The starting design was a helical minibinder of 90 residues, modelled against a bacterial 3'-5' exonuclease.

Target sequence: MLTQTTVESPLLNLTGTVHWRDRWWLLDVETSGLDRQEDDIIALRLACMENYNVIQEREILVRPRRPLRPWVEGLTGISNQTLEQALPLEEALRELDALDSPLLFLDRDFTLPFLRIACSRCGREFSKPCLLLDRLTAMLLGGSPRQKTERFLEKLPPPDRLRGMPPRNSDLRKLYELSLAVFYALENVHHIQDTAQLNDWNFYGIILSNLRGGRKC

Starting binder sequence: MEKLKFESLEEMLKVMLKFREEFLKERGVDPDDEDFIEIMKELARFFREMFDEDMLFDESLYSLDLSGFSEKDQENIEQILYVVNFVYRH

Predicted structure:
Amino acid sequence: MLTQTTVESPLLNLTGTVHWRDRWWLLDVETSGLDRQEDDIIALRLACMENYNVIQEREILVRPRRPLRPWVEGLTGISNQTLEQALPLEEALRELDALDSPLLFLDRDFTLPFLRIACSRCGREFSKPCLLLDRLTAMLLGGSPRQKTERFLEKLPPPDRLRGMPPRNSDLRKLYELSLAVFYALENVHHIQDTAQLNDWNFYGIILSNLRGGRKC
Amino acid sequence: MEKLKFESLEEMLKVMLKFREEFLKERGVDPDDEDFIEIMKELARFFREMFDEDMLFDESLYSLDLSGFSEKDQENIEQILYVVNFVYRH
């Protein structure tokens, strides 16, 4: 029997059954640098997607421990002046915790580590239910979760039509477009309608692949 | 075209520094110019297209001993790596 240590689940802290059309909070995280210990989250960008429509969009600015370097300000478009009025980290994390539905984001060994360490700094564990779309997509298509979004989209059948309101933020829009393509493929190519069926499919598919050698993981 | 691989992360960083210098010189841009950020993004997309992704995103880069580089080179390396990651995420 294969164990979770050989296949990383795209579902984290999520114990209920969630249909792809149910409510998801798309998340994009901006930081002051790459060091998950020494650098800080400076923005949480959020879009509430329900029935494939973005019905609400938020940006929560987060006060870093140190001022941003000038080239970081230029790159992100977030100024130190703006961040003087940003929420303290603990308050920003309380707002994230208060969201009524699971998060959906690309981890890429970047987002989840930053969230975990940010929570730890505030004396808590990251416990928000979430779907790691990069892991889900890589599980569906094979390959690395670190592939760029355009490469994933090239391998997915285009949905016949996009339905609903996309987010205004361009990075959330890319996440939204990938989520629609992945959910479409899950529903219509793989006949997987929700997270419970995804868990069953993942476990069963691994066993069959090892026995027959003909199934993609 | 095959992705470029290097014998070490240090070698990759030396090559990145050289391309950074050449990109900025060729375009006549210094760090104070409005175009600097866009040129750095262009450089990052070039690295992403041409370099081996396992090396480019190796987390060991954060703990690599950079004492053999000048202080200026260390700052430029940090900048390159952050911009590469930024372009990758966005």
């Amino acid at each position: 029997m294969l164990t979770q240590t050989t296949v990383e689940s795209p579902l984290l802290n999520l114990t209920g059954t969630v249909h792809w059309r149910d409510r998801w909070w798309l998340l994009d995280v901006e930081t002051s640098g790459l060091d998950r210990q020494e650098d800080d989250i400076i923005a949480l960008r959020l879009a509430c997607m329900e029935n494939y429509n973005v019905i609400q969009e938020r940006e929560i600015l987060v006060r870093p421990r140190r001022p941003l370097r000038p080239w970081v300000e230029g790159l992100t478009g977030i100024s130190n002046q703006t961040l003087e009025q940003a929420l303290p980290l603990e308050e920003a994390l309380r707002e994230l915790d208060a969201l009524d539905s699971p998060l959906l984001f690309l981890d890429r060994d970047f987002t989840l580590p930053f969230l975990r360490i940010a929570c730890s700094r505030c004396g808590r564990e990251f416990s928000k239910p979430c779907l790691l779309l990069d892991r889900l997509t890589a599980m569906l298509l094979g390959g690395s979760p670190r592939q760029k979004t355009e490469r994933f989209l090239e391998k997915l059948p285009p949905p016949d039509r996009l339905r609903g309101m996309p987010p205004r933020n361009s990075d959330l829009r890319k996440l939204y477009e990938l989520s629609l393509a992945v959910f479409y493929a899950l529903e219509n190519v793989h006949h997987i309608q929700d997270t419970a069926q995804l868990n069953d499919w993942n476990f069963y598919g691994i066993i069959l692949s090892n026995l027959r050698g003909g199934r993609k993981c | 075209m095959e992705k470029l691989k290097f014998e070490s992360l240090e070698e990759m960083l030396k090559v990145m520094l050289k391309f950074r210098e050449e990109f900025l010189k060729e375009r006549g841009v210094d760090p104070d110019d409005e175009d600097f950020i866009e040129i750095m993004k262009e450089l990052a997309r070039f690295f992403r297209e041409m370099f081996d992704e396992d090396m480019l995103f190796d987390e060991s880069l954060y703990s690599l001993d950079l004492s053999g580089f000048s202080e200026k080179d260390q700052e430029n390396i940090e900048q390159i790596l952050y911009v590469v990651n930024f372009v990758y995420r966005h």

The binder's fifth helix made most of the contacts. Its Y82 and F86, with I37 from helix 2, covered a largely hydrophobic target patch around L34, W71 and L75. At the binder's C-terminus, R89 and H90 met the target's acidic E30 and D171, while Y88 lay against target R108 and R146. All structures here, and all verdicts on whether a mutation helped binding, came from computation rather than measurement.

## Design 1: F86S and R89K

Mutating F86 to serine and R89 to lysine was predicted to be strongly deleterious. F86 had packed against target E30, L75 and T76, whereas serine made no lasting contact. K89 formed a salt bridge with target D28 in place of E30. Losing the aromatic ring was a plausible cause, though the mutations were not tested separately.

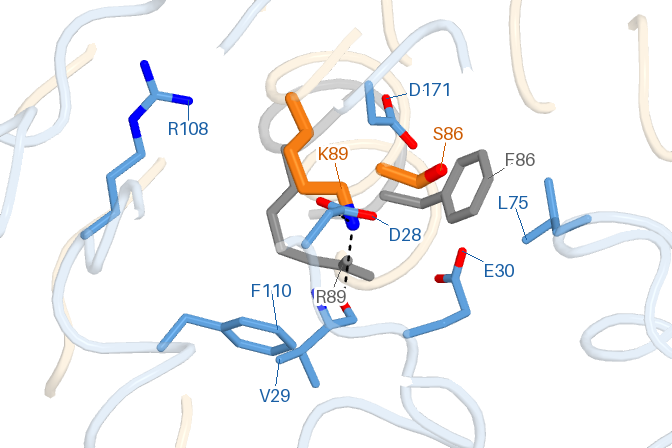
F86S and R89K near target D28, E30 and L75, with old side chains gray, new ones orange and target residues blue. In every panel, a dashed line is a polar contact in that particular model; the description keeps to bonds found in a majority of the models.

## Design 2: R48D and Y82L

The combination of R48D and Y82L was predicted to be neutral. In helix 2, D48 gained a salt bridge to target K148. Leucine at 82 lost the tyrosine's hydrogen bond to the target T31 backbone but still packed on L34, W71 and L75. Either that bond mattered little or the new charge pair compensated.

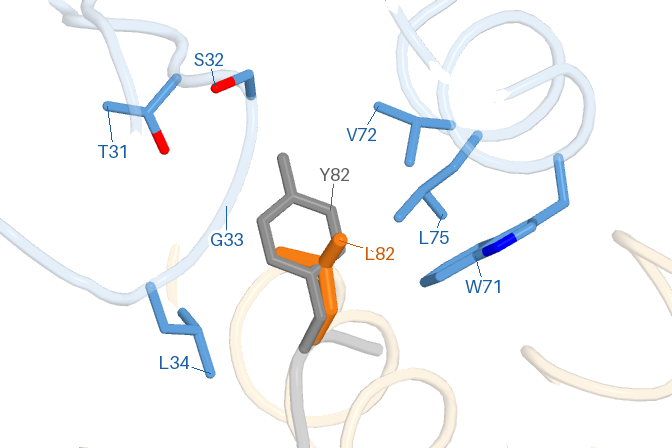
Y82L beside target T31, L34, W71 and L75.

## Design 3: R48I and D54E

R48I with D54E also left predicted binding about where it was. I48 only grazed target K148, and position 54, in helix 3, had no stable target contact with either acid. Both sites appeared peripheral in this pose.

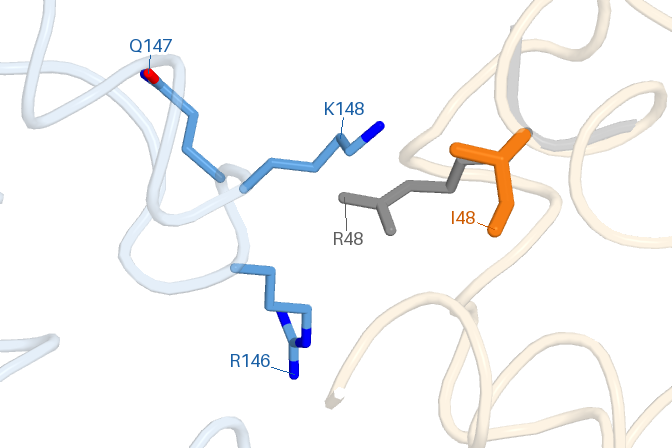
R48I near target R146, Q147 and K148.

## Design 4: F57D and E59D

Placing aspartates at 57 and 59 was predicted to be neutral. Position 57 kept its hydrogen bond to target R146, which used the binder's backbone and so needed no ring. D59, in helix 4, exchanged a salt bridge with target R36 for one with R146 but approached the acidic D109, apparently an even trade.

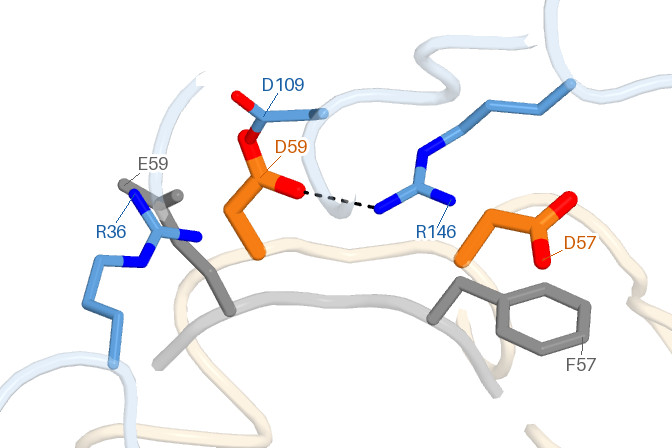
F57D and E59D with target R36, D109 and R146.

## Design 5: Y82M and R89F

For Y82M with R89F, the prediction was again neutral. Methionine reproduced the tyrosine's packing on the hydrophobic patch without its hydrogen bond. F89 gave up the salt bridge to target E30 and made only glancing contacts, suggesting that this bridge was dispensable here.

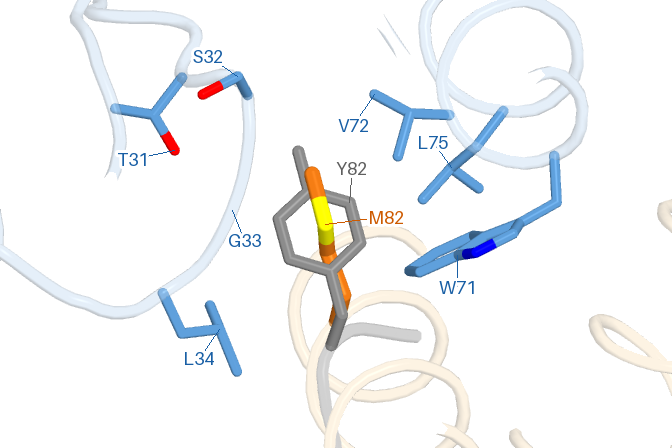
Y82M against target L34, W71, V72 and L75.

## Design 6: Q79R and N85D

Q79R and N85D, both in helix 5, were together predicted to be highly deleterious. R79 still packed on target W71. D85 left target L34 for a salt bridge with R146, and binder Y88 lost its packing on that arginine. New charges beside the hydrophobic patch may have been costly, but the contacts did not single out either mutation.

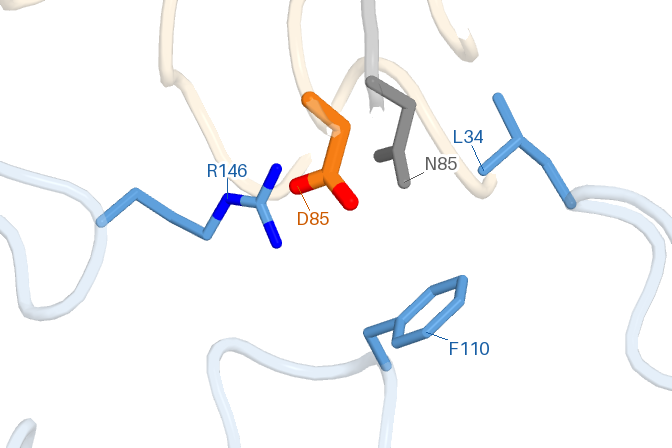
N85D with target L34, F110 and R146.

## Design 7: Y82H and N85A

A deleterious effect was predicted for Y82H with N85A. Histidine retained most of the packing but not the hydrogen bond to target T31, and alanine still touched target L34. Since leucine and methionine had been tolerated without that bond, histidine's polarity or the smaller side chain at 85 seemed a likelier explanation.

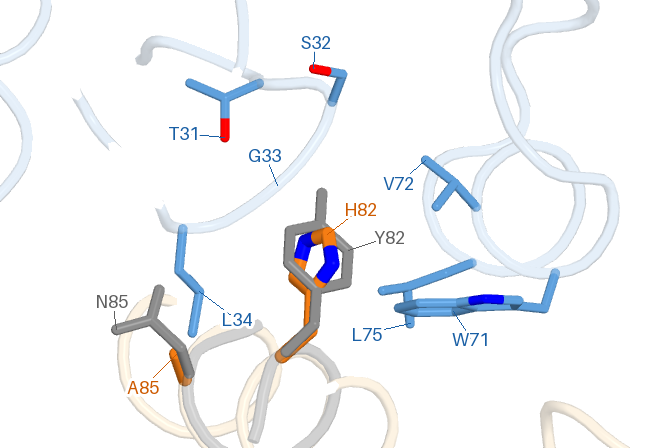
Y82H and N85A near target T31, L34, W71 and L75.

## Design 8: E78S and R89D

E78S combined with R89D was predicted to be deleterious. The binder shifted, and S78 in helix 5 lacked the glutamate's salt bridge to target R69. D89 lost the bridge to target E30 and sat near D171. Given the tolerance of phenylalanine at 89, repulsion between acids probably mattered more than the absent arginine.

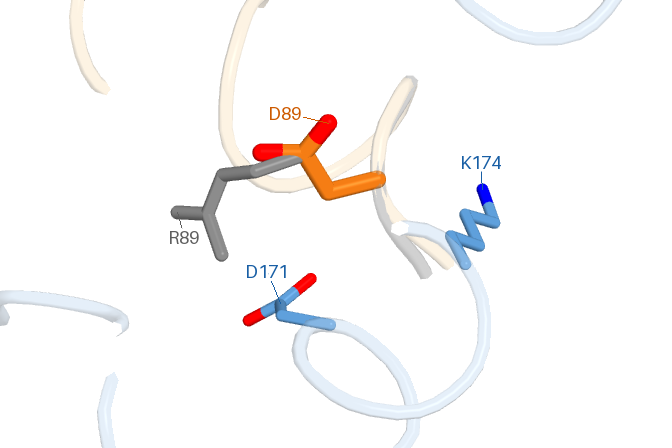
R89D near target D171 and K174, with the old binder superimposed on the new pose.

## Design 9: F57W and H90R

Introducing F57W and H90R was predicted to be deleterious. W57 lost the backbone hydrogen bond to target R146, and binder Y88 came away from R108 and R146. R90 replaced histidine's hydrogen bonds with salt bridges to target D28, E30 and D171, but also approached the positive R45. That repulsion or the disturbed packing may have outweighed the new bridges.

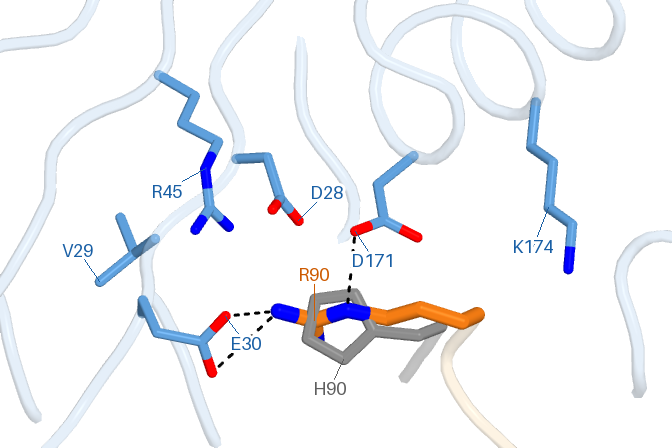
H90R among target D28, E30, R45 and D171.

## Design 10: F57E and Y82F

F57E with Y82F was predicted to be neutral. E57 preserved the backbone bond to target R146, and F82 kept the tyrosine's packing while lacking its hydroxyl. This again suggested that position 82 worked mainly through hydrophobic contact. The starting sequence remained the working design.

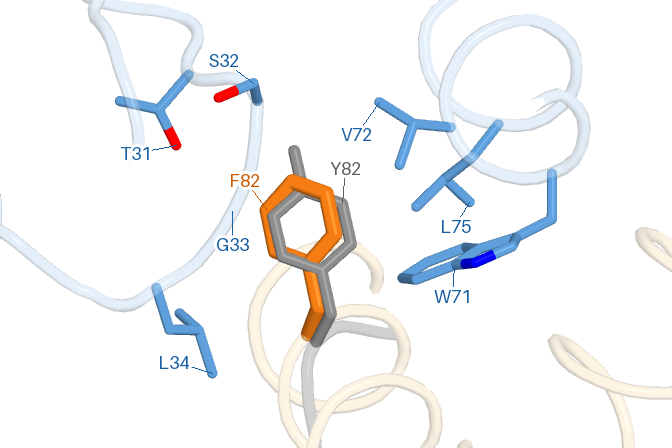
Y82F beside target T31, L34, W71 and L75.

## Design 11: M55Q and Y88W

M55Q and Y88W were jointly predicted to be beneficial, and both entered the working design. Position 55, in helix 3, made no sustained target contact before or after. W88 kept the packing on target R108 and R146 and also reached K148. A broad indole suits long, positively charged side chains, making it the likelier contributor, although it was not tested alone.

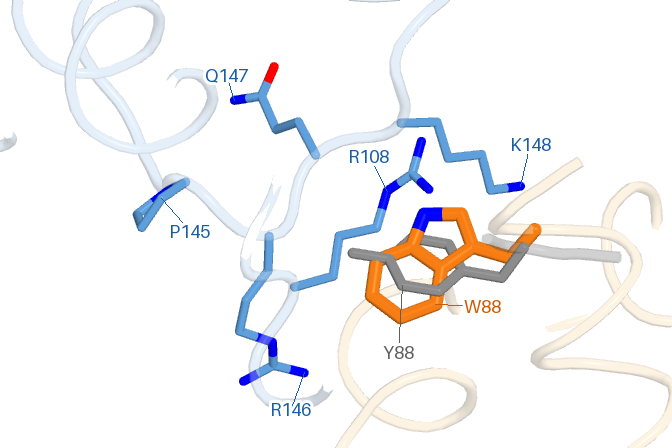
Y88W against target R108, R146 and K148.

## Design 12: I37E and H90K

Against this new working design, I37E with H90K was predicted to be strongly deleterious. I37 had packed on target W71, G74 and L75, while glutamate touched only L75 and brought charge to a nonpolar surface. K90 stayed near target D171 and K174 but lost histidine's hydrogen bonds. Either change could have accounted for the decline.

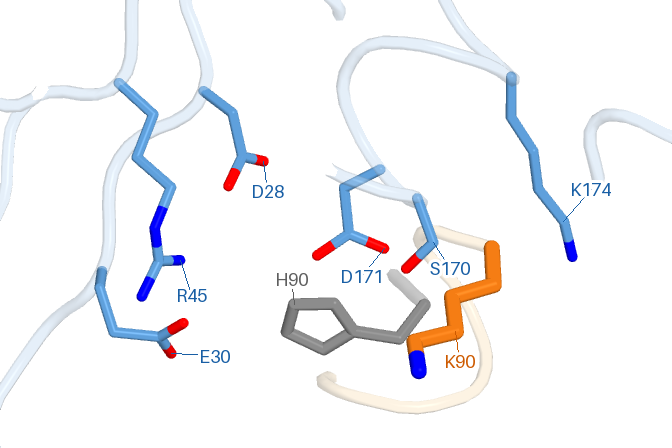
H90K near target E30, D171 and K174.

## Design 13: E78Q and F86Y

The pair E78Q and F86Y was predicted to be beneficial and was carried forward. Q78 replaced the salt bridge to target R69 with a hydrogen bond and removed a negative charge near target D39. Y86 still packed on target E30 and L75 and added a hydrogen bond to the L75 backbone. Relieved repulsion and a better-anchored ring could both have helped.

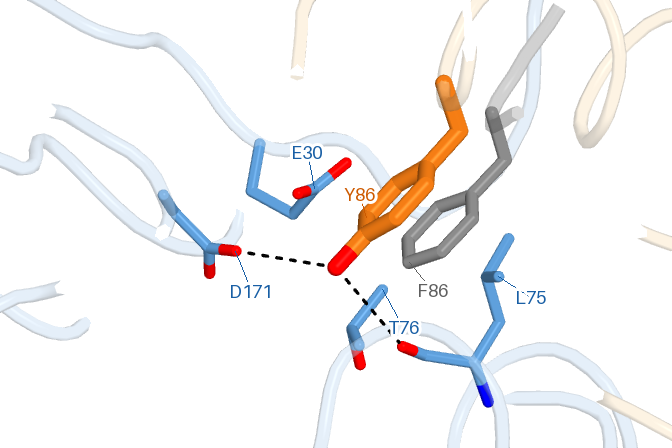
F86Y with target E30, L75 and T76.

## Design 14: D54T and E59A

D54T with E59A was predicted to be deleterious, so neither was retained. In the working design, D54 had come to hydrogen-bond with target S144, and threonine lost that contact. A59 touched nothing on the target, although it removed an acid near D109. The lost bond may have contributed, as may the loss of binder R48's salt bridge to target E150.

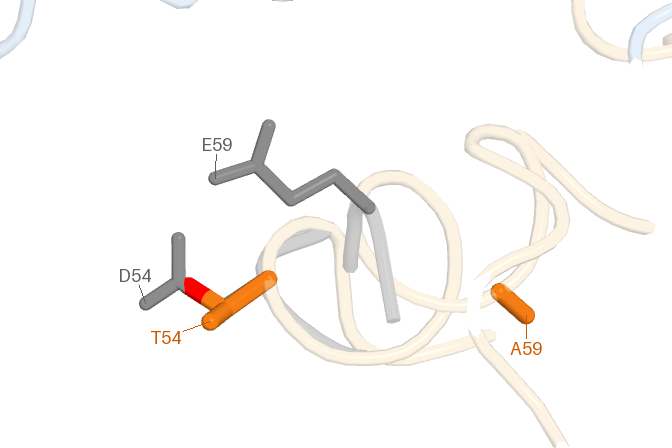
D54T and E59A, with the old binder superimposed on the new pose and no target residue near enough to draw.

## Design 15: I37L and Q79M

Together, I37L and Q79M were predicted to be beneficial, and both joined the working design. L37 kept contact with target G74 but not L75. M79 packed on target W71 as glutamine had, offering a less polar partner for the ring, and binder D54 gained a salt bridge to target R146. Other contacts were lost, so the improvement was only partly explained.

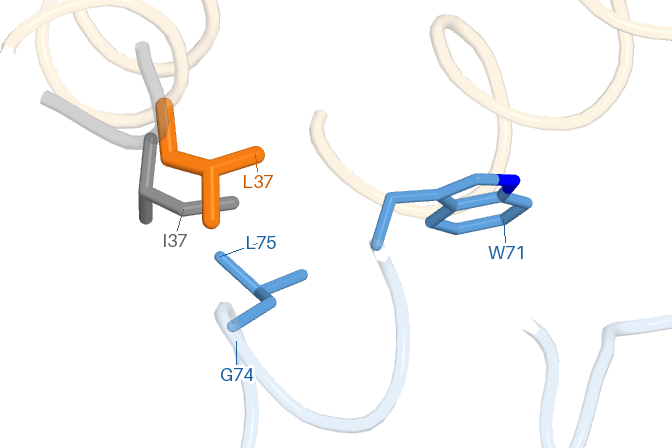
I37L beside target W71, G74 and L75.

## The best design

Design 15 was the best overall, with a confidently modelled interface and a large predicted improvement over the start. It carried I37L, M55Q, E78Q, Q79M, F86Y and Y88W.

Final binder sequence: MEKLKFESLEEMLKVMLKFREEFLKERGVDPDDEDFLEIMKELARFFREMFDEDQLFDESLYSLDLSGFSEKDQENIQMILYVVNYVWRH

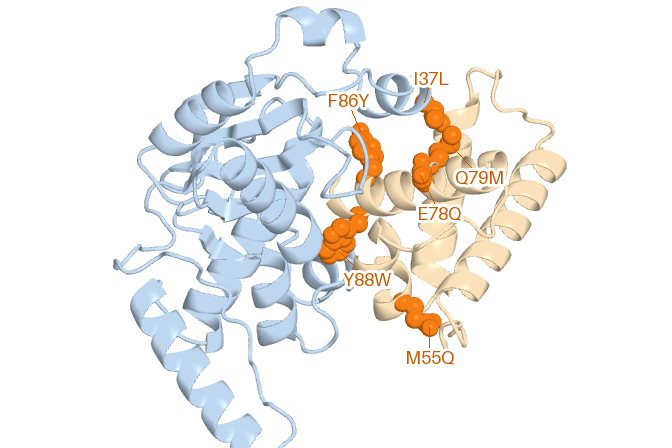
The final complex, with the target pale blue, the binder pale orange and mutated side chains as orange spheres.

Although every mutation was tested in a pair, the predictions favored a consistent picture. The target's L34, W71 and L75 patch was best covered by nonpolar binder residues at 37 and 79, a sizeable hydrophobic or aromatic residue at 82, and an aromatic at 86, preferably tyrosine. Tryptophan at 88 suited the region around target R146, and glutamine at 78 suited R69. The better designs kept N85, H90 and acids at 54 and 59, while position 48 was permissive.

The predictions argued against charges at 37, 79 or 85, a small residue at 86, an acid at 89, and lysine or arginine at 90. Added salt bridges alone were a poor guide to predicted binding.